# Tuning a nanobody against steroid Delta-isomerase

The target was steroid Delta-isomerase from *Pseudomonas putida*.

Target sequence: MNLPTAQEVQGLMARYIELVDVGDIEAIVQMYADDATVEDPFGQPPIHGREQIAAFYRQGLGGGKVRACLTGPVRASHNGCGAMPFRVEMVWNGQPCALDVIDVMRFDEHGRIQTMQAYWSEVNLSVREPQ

Starting nanobody, numbered sequentially: QVQLQESGGGLVQPGGSLRLSCAASGFTIGTALVGWVRQAPGEGREWVSAIAAGDGSTYYADSVKGRFTIARDNVKNTLYLLMDSLKSDDTAVYYCARLELLSVFGNNYKEYWGQGTQVTVSS

Folding the sequences together gives this model.
């Protein structure tokens, strides 16, 4: 496997969102390099390695109440990087909410995610009416 | 440090109106998810209304829709609940609350609560 092309980055990042949407934690973790880092939200201390990354997704997606979808096209560079806008829909303390996020990813020479940075804060949050 | 202080509660007759206020300090109210929670004697807490920092979206419980209005004043850093057409079922302690989101999936958060203000609707 080589450094992914821009088209391959688009496909990989769209697949990542599909896996988050269905909550396939094992498949998500397999997309990461063994020594990958995740900063979510960006600005907080990163987590390192597949063990911590698996715990992060298990804790977040294990309850089965999270949906995710792209809200625009994946922007991909020719050097194995991409950025994508997406929305996370979740239930937060009984309240249906949505969060608008941009993920930035760098892939390694094996086509795995080496770094992931999620841009969001409470200013990107909306509340949704029940029903 | 985050602090929330409610005021404006009291005794009112059915059909009456009240305006609750919540003065916030230690954070900017326009950048947070804030709202009102009420608790009647012997009952659990019920979210009445909330307002988000994002698109300014609002939530109202079905029991108060059309009667209550949530508003915020970013200059005064204050949250309001305008209560019209009050009923005896609205009798409760009303708390101002903030939820601070710590994770993208909503599974990790902090809660901040005020001291509460009593609203009593009685003829």
């Amino acid at each position: 496997m080589n450094l992914p092309t821009a088209q391959e980055v688009q496909g990989l990042m769209a697949r990542y969102i599909e896996l988050v949407d269905v909550g396939d934690i094992e498949a998500i973790v397999q997309m990461y390099a063994d020594d990958a880092t995740v900063e979510d939200p960006f600005g907080q201390p990163p987590i390192h390695g597949r063990e911590q990354i698996a715990a992060f997704y298990r804790q977040g997606l294990g309850g089965g109440k999270v949906r995710a979808c792209l809200t625009g096209p994946v922007r991909a560079s020719h050097n194995g990087c991409g950025a994508m806008p997406f929305r996370v829909e979740m239930v937060w303390n009984g309240q249906p909410c949505a969060l608008d996020v941009i993920d930035v990813m760098r892939f390694d020479e094996h086509g795995r995610i080496q770094t992931m940075q999620a841009y969001w804060s409470e200013v990107n949050l909306s509340v949704r009416e029940p029903q | 440090q985050v602090q929330l202080q409610e005021s404006g509660g009291g005794l009112v007759q059915p059909g009456g109106s009240l305006r609750l206020s919540c003065a916030a300090s230690g954070f900017t109210i326009g950048t947070a998810l804030v709202g009102w929670v009420r608790q009647a004697p012997g009952e659990g807490r019920e979210w009445v209304s909330a307002i988000a920092a994002g698109d300014g979206s609002t939530y109202y419980a079905d029991s108060v829709k059309g009667r209550f209005t949530i508003a915020r004043d970013n200059v005064k850093n204050t949250l309001y609940l305008l209560m019209d057409s009050l009923k005896s079922d609205d009798t409760a302690v009303y708390y101002c609350a903030r939820l601070e989101l710590l994770s993208v999936f909503g599974n990790n958060y902090k809660e901040y609560w005020g001291q509460g203000t009593q609203v009593t609707v009685s003829s």

All structures and binding effects described here were computed by a prediction model, not measured in a laboratory.

## 1. Leucine 101 to methionine, valine 104 to alanine

In the nanobody's CDR3 loop, Leu101 touched the target's Trp120 and Leu125, while Val104 met target Asp40, Leu99 and Trp120. Predicted binding was essentially unchanged, and the starting design remained the incumbent, or best so far. Met101 reached target Met90, and Ala104's backbone hydrogen-bonded to Asp40, without net benefit.

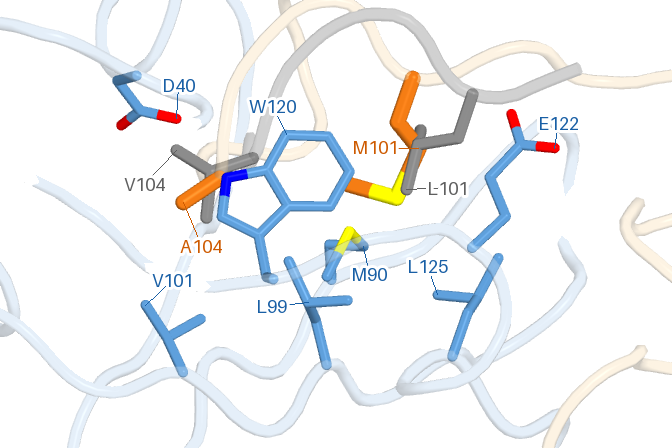
Leucine 101 to methionine and valine 104 to alanine (old gray, new orange), with target Asp40 and Trp120 (blue). Here and below, any dashes link polar atoms that lie close in one sampled model; the text goes by what most predictions agree on, which may be fewer bonds.

## 2. Serine 57 to asparagine, tyrosine 59 to leucine

In CDR2, Ser57 hydrogen-bonded to the target's Val127 backbone, and Tyr59 lay against target Gln95. The variant ranked lower. Asn57 kept the bond, but Leu59 shifted to target Val127 and Glu129. The salt bridge from nanobody Lys65 to Glu129 disappeared, possibly explaining the drop.

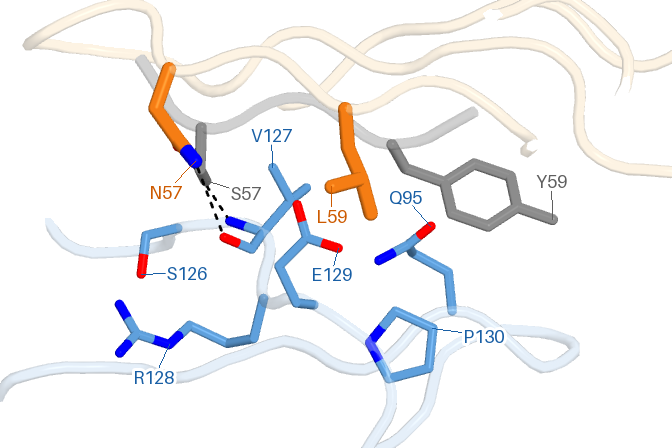
Serine 57 to asparagine and tyrosine 59 to leucine, near target Gln95, Val127 and Glu129.

## 3. Alanines 32 and 53 to asparagine

Ala32 in CDR1 and Ala53 in CDR2 only grazed the target around Glu122. Computed binding went down. Neither asparagine made closer contact, and the contacts leave the decline unexplained.

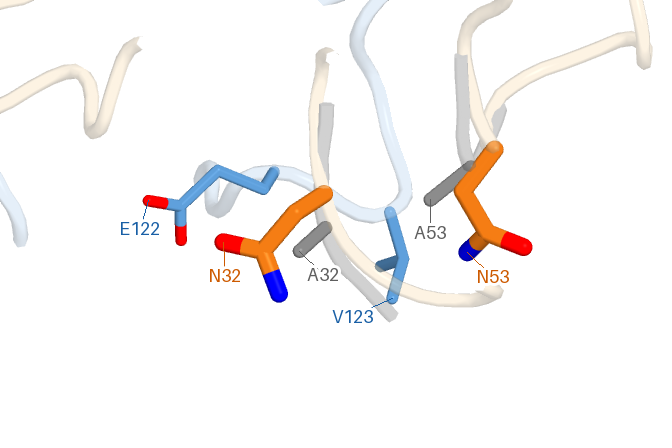
Alanines 32 and 53 to asparagine, beside target Glu122 and Val123.

## 4. Valine 104 to alanine, asparagine 107 to glycine

Val104 sat against target Asp40, Leu99 and Trp120, and Asn107 hydrogen-bonded to the target's Gln59 backbone. Predicted binding improved slightly, making this the incumbent. The backbones of Ala104 and Gly107 bonded to target Asp40 and Gly60, respectively. Smaller residues may have let the loop settle closer.

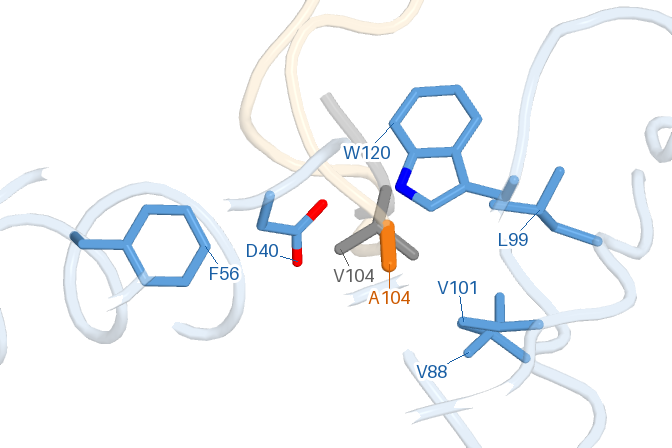
Valine 104 to alanine, with target Asp40, Leu99 and Trp120.

## 5. Glycine 106 to arginine, glycine 107 to asparagine

Gly106 skimmed target Gly60 and Met90, while Gly107 held its backbone bond to Gly60. The ranking hardly moved, so the incumbent stayed. Arg106 reached target Val66 and Met90, and Asn107 rested against Gly60. Losing the backbone bond and the salt bridge to target Glu129 may have offset these gains.

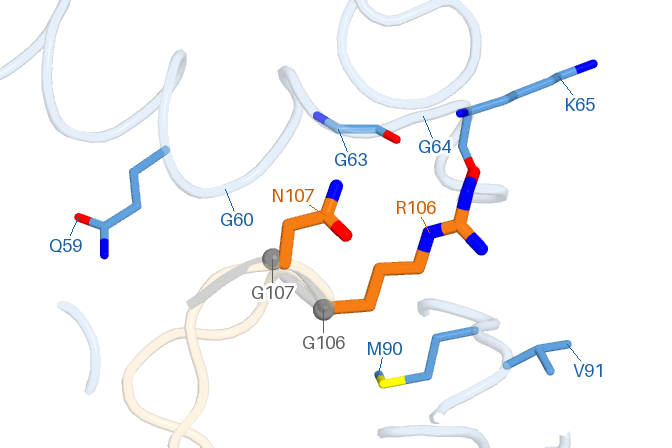
Glycine 106 to arginine and glycine 107 to asparagine, near target Gly60 and Met90.

## 6. Alanine 52 to serine, serine 103 to glycine

Ala52 in CDR2 touched target Ser126, and Ser103 in CDR3 touched target Phe56. The pair was predicted to boost binding slightly and was carried forward. Gly103 made little contact, but Ser52 added a hydrogen bond to the target's Val127 backbone, a plausible source of the gain.

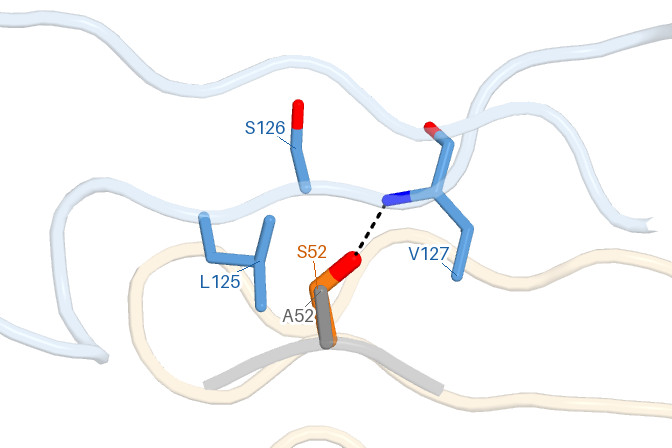
Alanine 52 to serine, alongside target Ser126 and Val127.

## 7. Leucine 101 to methionine, glycine 106 to tyrosine

Leu101 now nestled among target Met90, Leu99, Trp120 and Leu125, while Gly106 made only glancing contact. Predicted binding was reduced. Tyr106 met target Met90 and Trp92, but Met101 lost Met90 and Leu99, and the salt bridge to target Glu129 broke. The added ring may have displaced its neighbors.

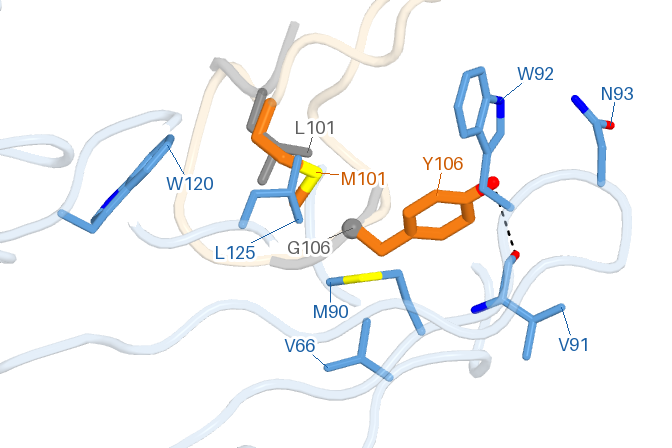
Leucine 101 to methionine and glycine 106 to tyrosine, with target Met90, Trp92 and Trp120.

## 8. Serine 52 to alanine, leucine 101 to methionine

Ser52 bonded to target Val127, and Leu101 occupied the same hydrophobic patch. This variant ranked below the incumbent. Although Met101 added contact with target Trp92, Ala52 lost the hydrogen bond, suggesting that serine's hydroxyl had been useful.

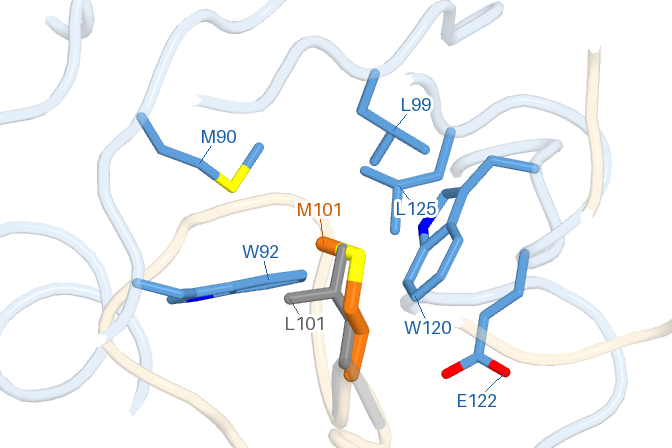
Leucine 101 to methionine, among target Met90, Trp92 and Trp120.

## 9. Glycine 103 to serine, alanine 104 to isoleucine

Gly103 lay loosely near target Phe56, while Ala104 touched target Trp120 and bonded to Asp40. Computed binding went down sharply. Ile104 reached further hydrophobic residues, including target Phe86 and Val88, but the loop's backbone bonds to Asp40 and Gly60 vanished. The branched side chain probably kept the loop from seating.

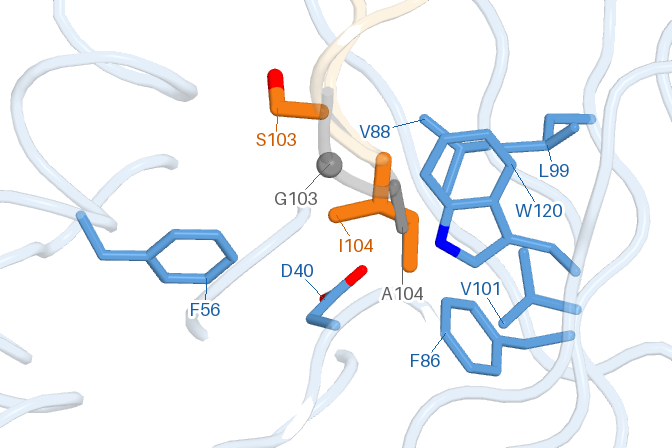
Glycine 103 to serine and alanine 104 to isoleucine, with target Asp40, Phe86 and Val88.

## 10. Leucine 33 to phenylalanine, phenylalanine 105 to tyrosine

Leu33 in CDR1 touched target Trp92, Leu125 and Val127. Phe105 filled a target pocket lined by residues including Val20, Phe56, Tyr57 and Leu61. Predicted binding improved, and both mutations joined the incumbent. Phe33 added target Ser126, while Tyr105 reached target Phe86 and hydrogen-bonded to Tyr16. Either the broader side chain at 33 or the paired hydroxyl at 105 could have helped.

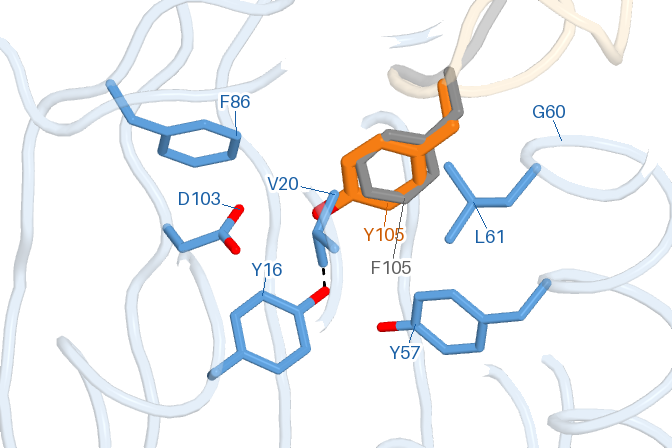
Phenylalanine 105 to tyrosine, with target Tyr16, Tyr57 and Phe86.

## 11. Alanine 53 to glycine, alanine 104 to serine

Ala53 now rested on target Glu122 and Val123, and Ala104 on target Val101 and Trp120. The mutations were predicted to destabilize the complex. Ser104 gained another hydrogen bond to target Asp40, but Gly53 largely lost contact. Removing that methyl group, or burying a hydroxyl among hydrophobic neighbors, may have outweighed the bond.

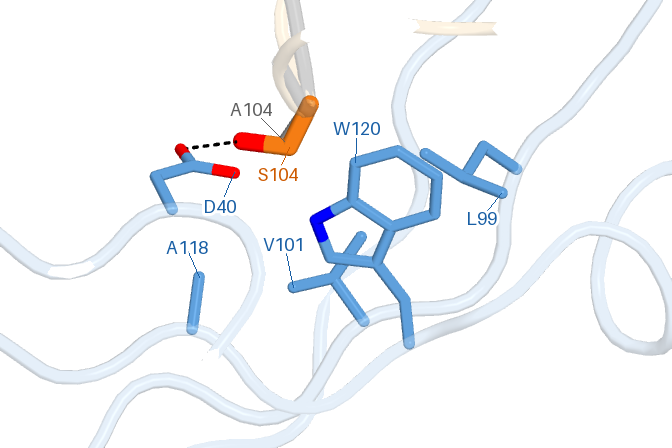
Alanine 104 to serine, beside target Asp40, Val101 and Trp120.

## 12. Glycine 106 to phenylalanine, glutamate 111 to histidine

Gly106 brushed target Val88 and Met90, while Glu111, later in CDR3, hydrogen-bonded to target Trp92 and Asn93. The variant ranked far lower. Phe106 made extensive contacts, including Trp92, but His111 lost the bonds, and nanobody Phe33 and Trp47 parted from Trp92. The new ring may have disrupted an arrangement worth more than its own contacts.

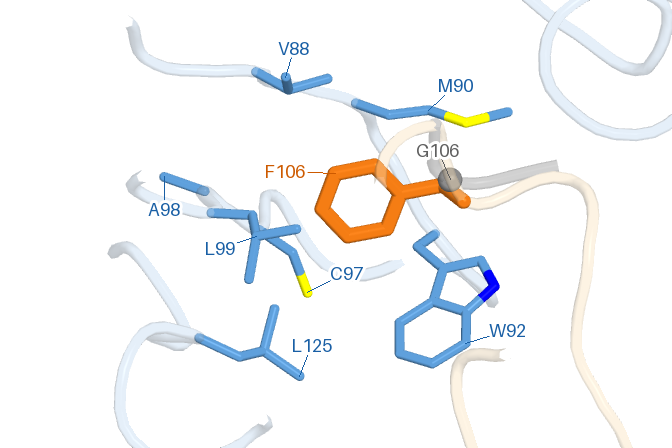
Glycine 106 to phenylalanine, among target Val88, Met90 and Trp92.

## 13. Leucine 101 to methionine, tyrosine 105 to phenylalanine

Leu101 lay against target Met90, Leu99, Trp120 and Leu125, and Tyr105 bonded to target Tyr16. Predicted binding was about unchanged, leaving the incumbent in place. Met101 traded Leu99 and Leu125 for a backbone bond to target Glu122. Phe105 occupied the pocket without bonding to Tyr16, suggesting that the ring mattered more than the hydroxyl, though Met101 could have compensated.

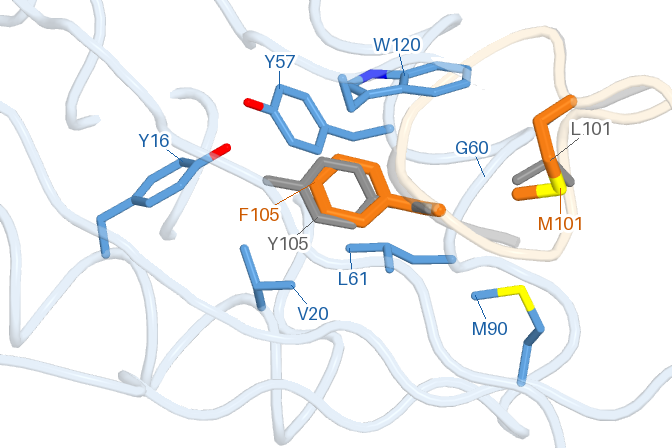
Leucine 101 to methionine and tyrosine 105 to phenylalanine, with target Tyr16, Met90 and Trp120.

## 14. Leucine 101 to tryptophan, glutamate 111 to asparagine

Leu101 covered its hydrophobic patch, and Glu111 held target Trp92 and Asn93. The pair was predicted to diminish binding greatly. Trp101 gained Trp92 but lost target Leu99, while the shorter Asn111 found no lasting partner. As in variant 12, losing glutamate's bonds may have hurt, though both variants also added a bulky ring.

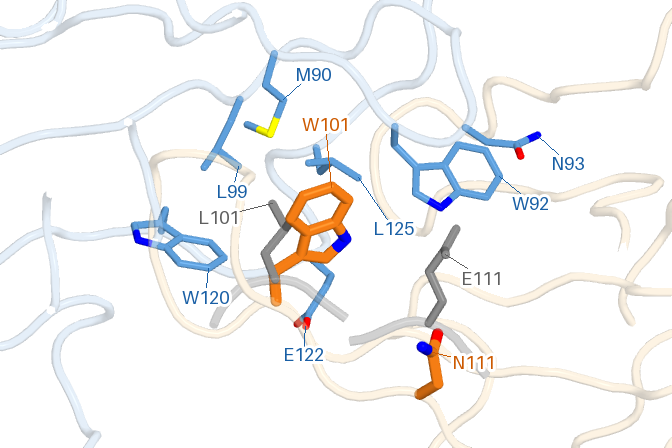
Leucine 101 to tryptophan and glutamate 111 to asparagine, near target Trp92, Asn93 and Trp120.

## What this target wants from a binder

The best design was variant 10, which ranked far higher than the start and had a confidently predicted interface. Its mutations left Phe33, Ser52, Gly103, Ala104, Tyr105 and Gly107 in place.

Final nanobody: QVQLQESGGGLVQPGGSLRLSCAASGFTIGTAFVGWVRQAPGEGREWVSAISAGDGSTYYADSVKGRFTIARDNVKNTLYLLMDSLKSDDTAVYYCARLELLGAYGGNYKEYWGQGTQVTVSS

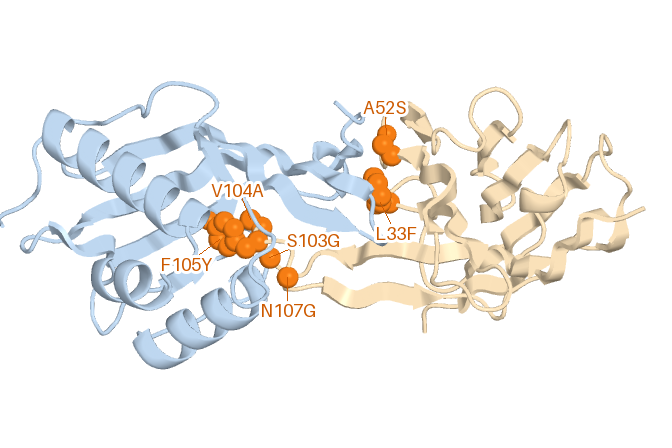
The final complex, with the target pale blue, the nanobody pale orange and mutated side chains as orange spheres.

Because mutations came in pairs, individual preferences remain inferences. The predictions favor a CDR3 with an aromatic ring at 105 in the pocket by target Tyr16, and a medium hydrophobic residue at 101 against target Trp120. Small residues at 103, 104 and 107 appear to help the backbone reach target Asp40 and Gly60.

Around that core, they favor a hydrophobic residue at 33 against target Trp92, serine at 52, glutamate at 111 bonding to target Trp92 and Asn93, and framework Lys65 paired with target Glu129. They discourage bulk at 104, rings at 101 or 106, and giving up established hydrogen bonds merely to touch more of the target.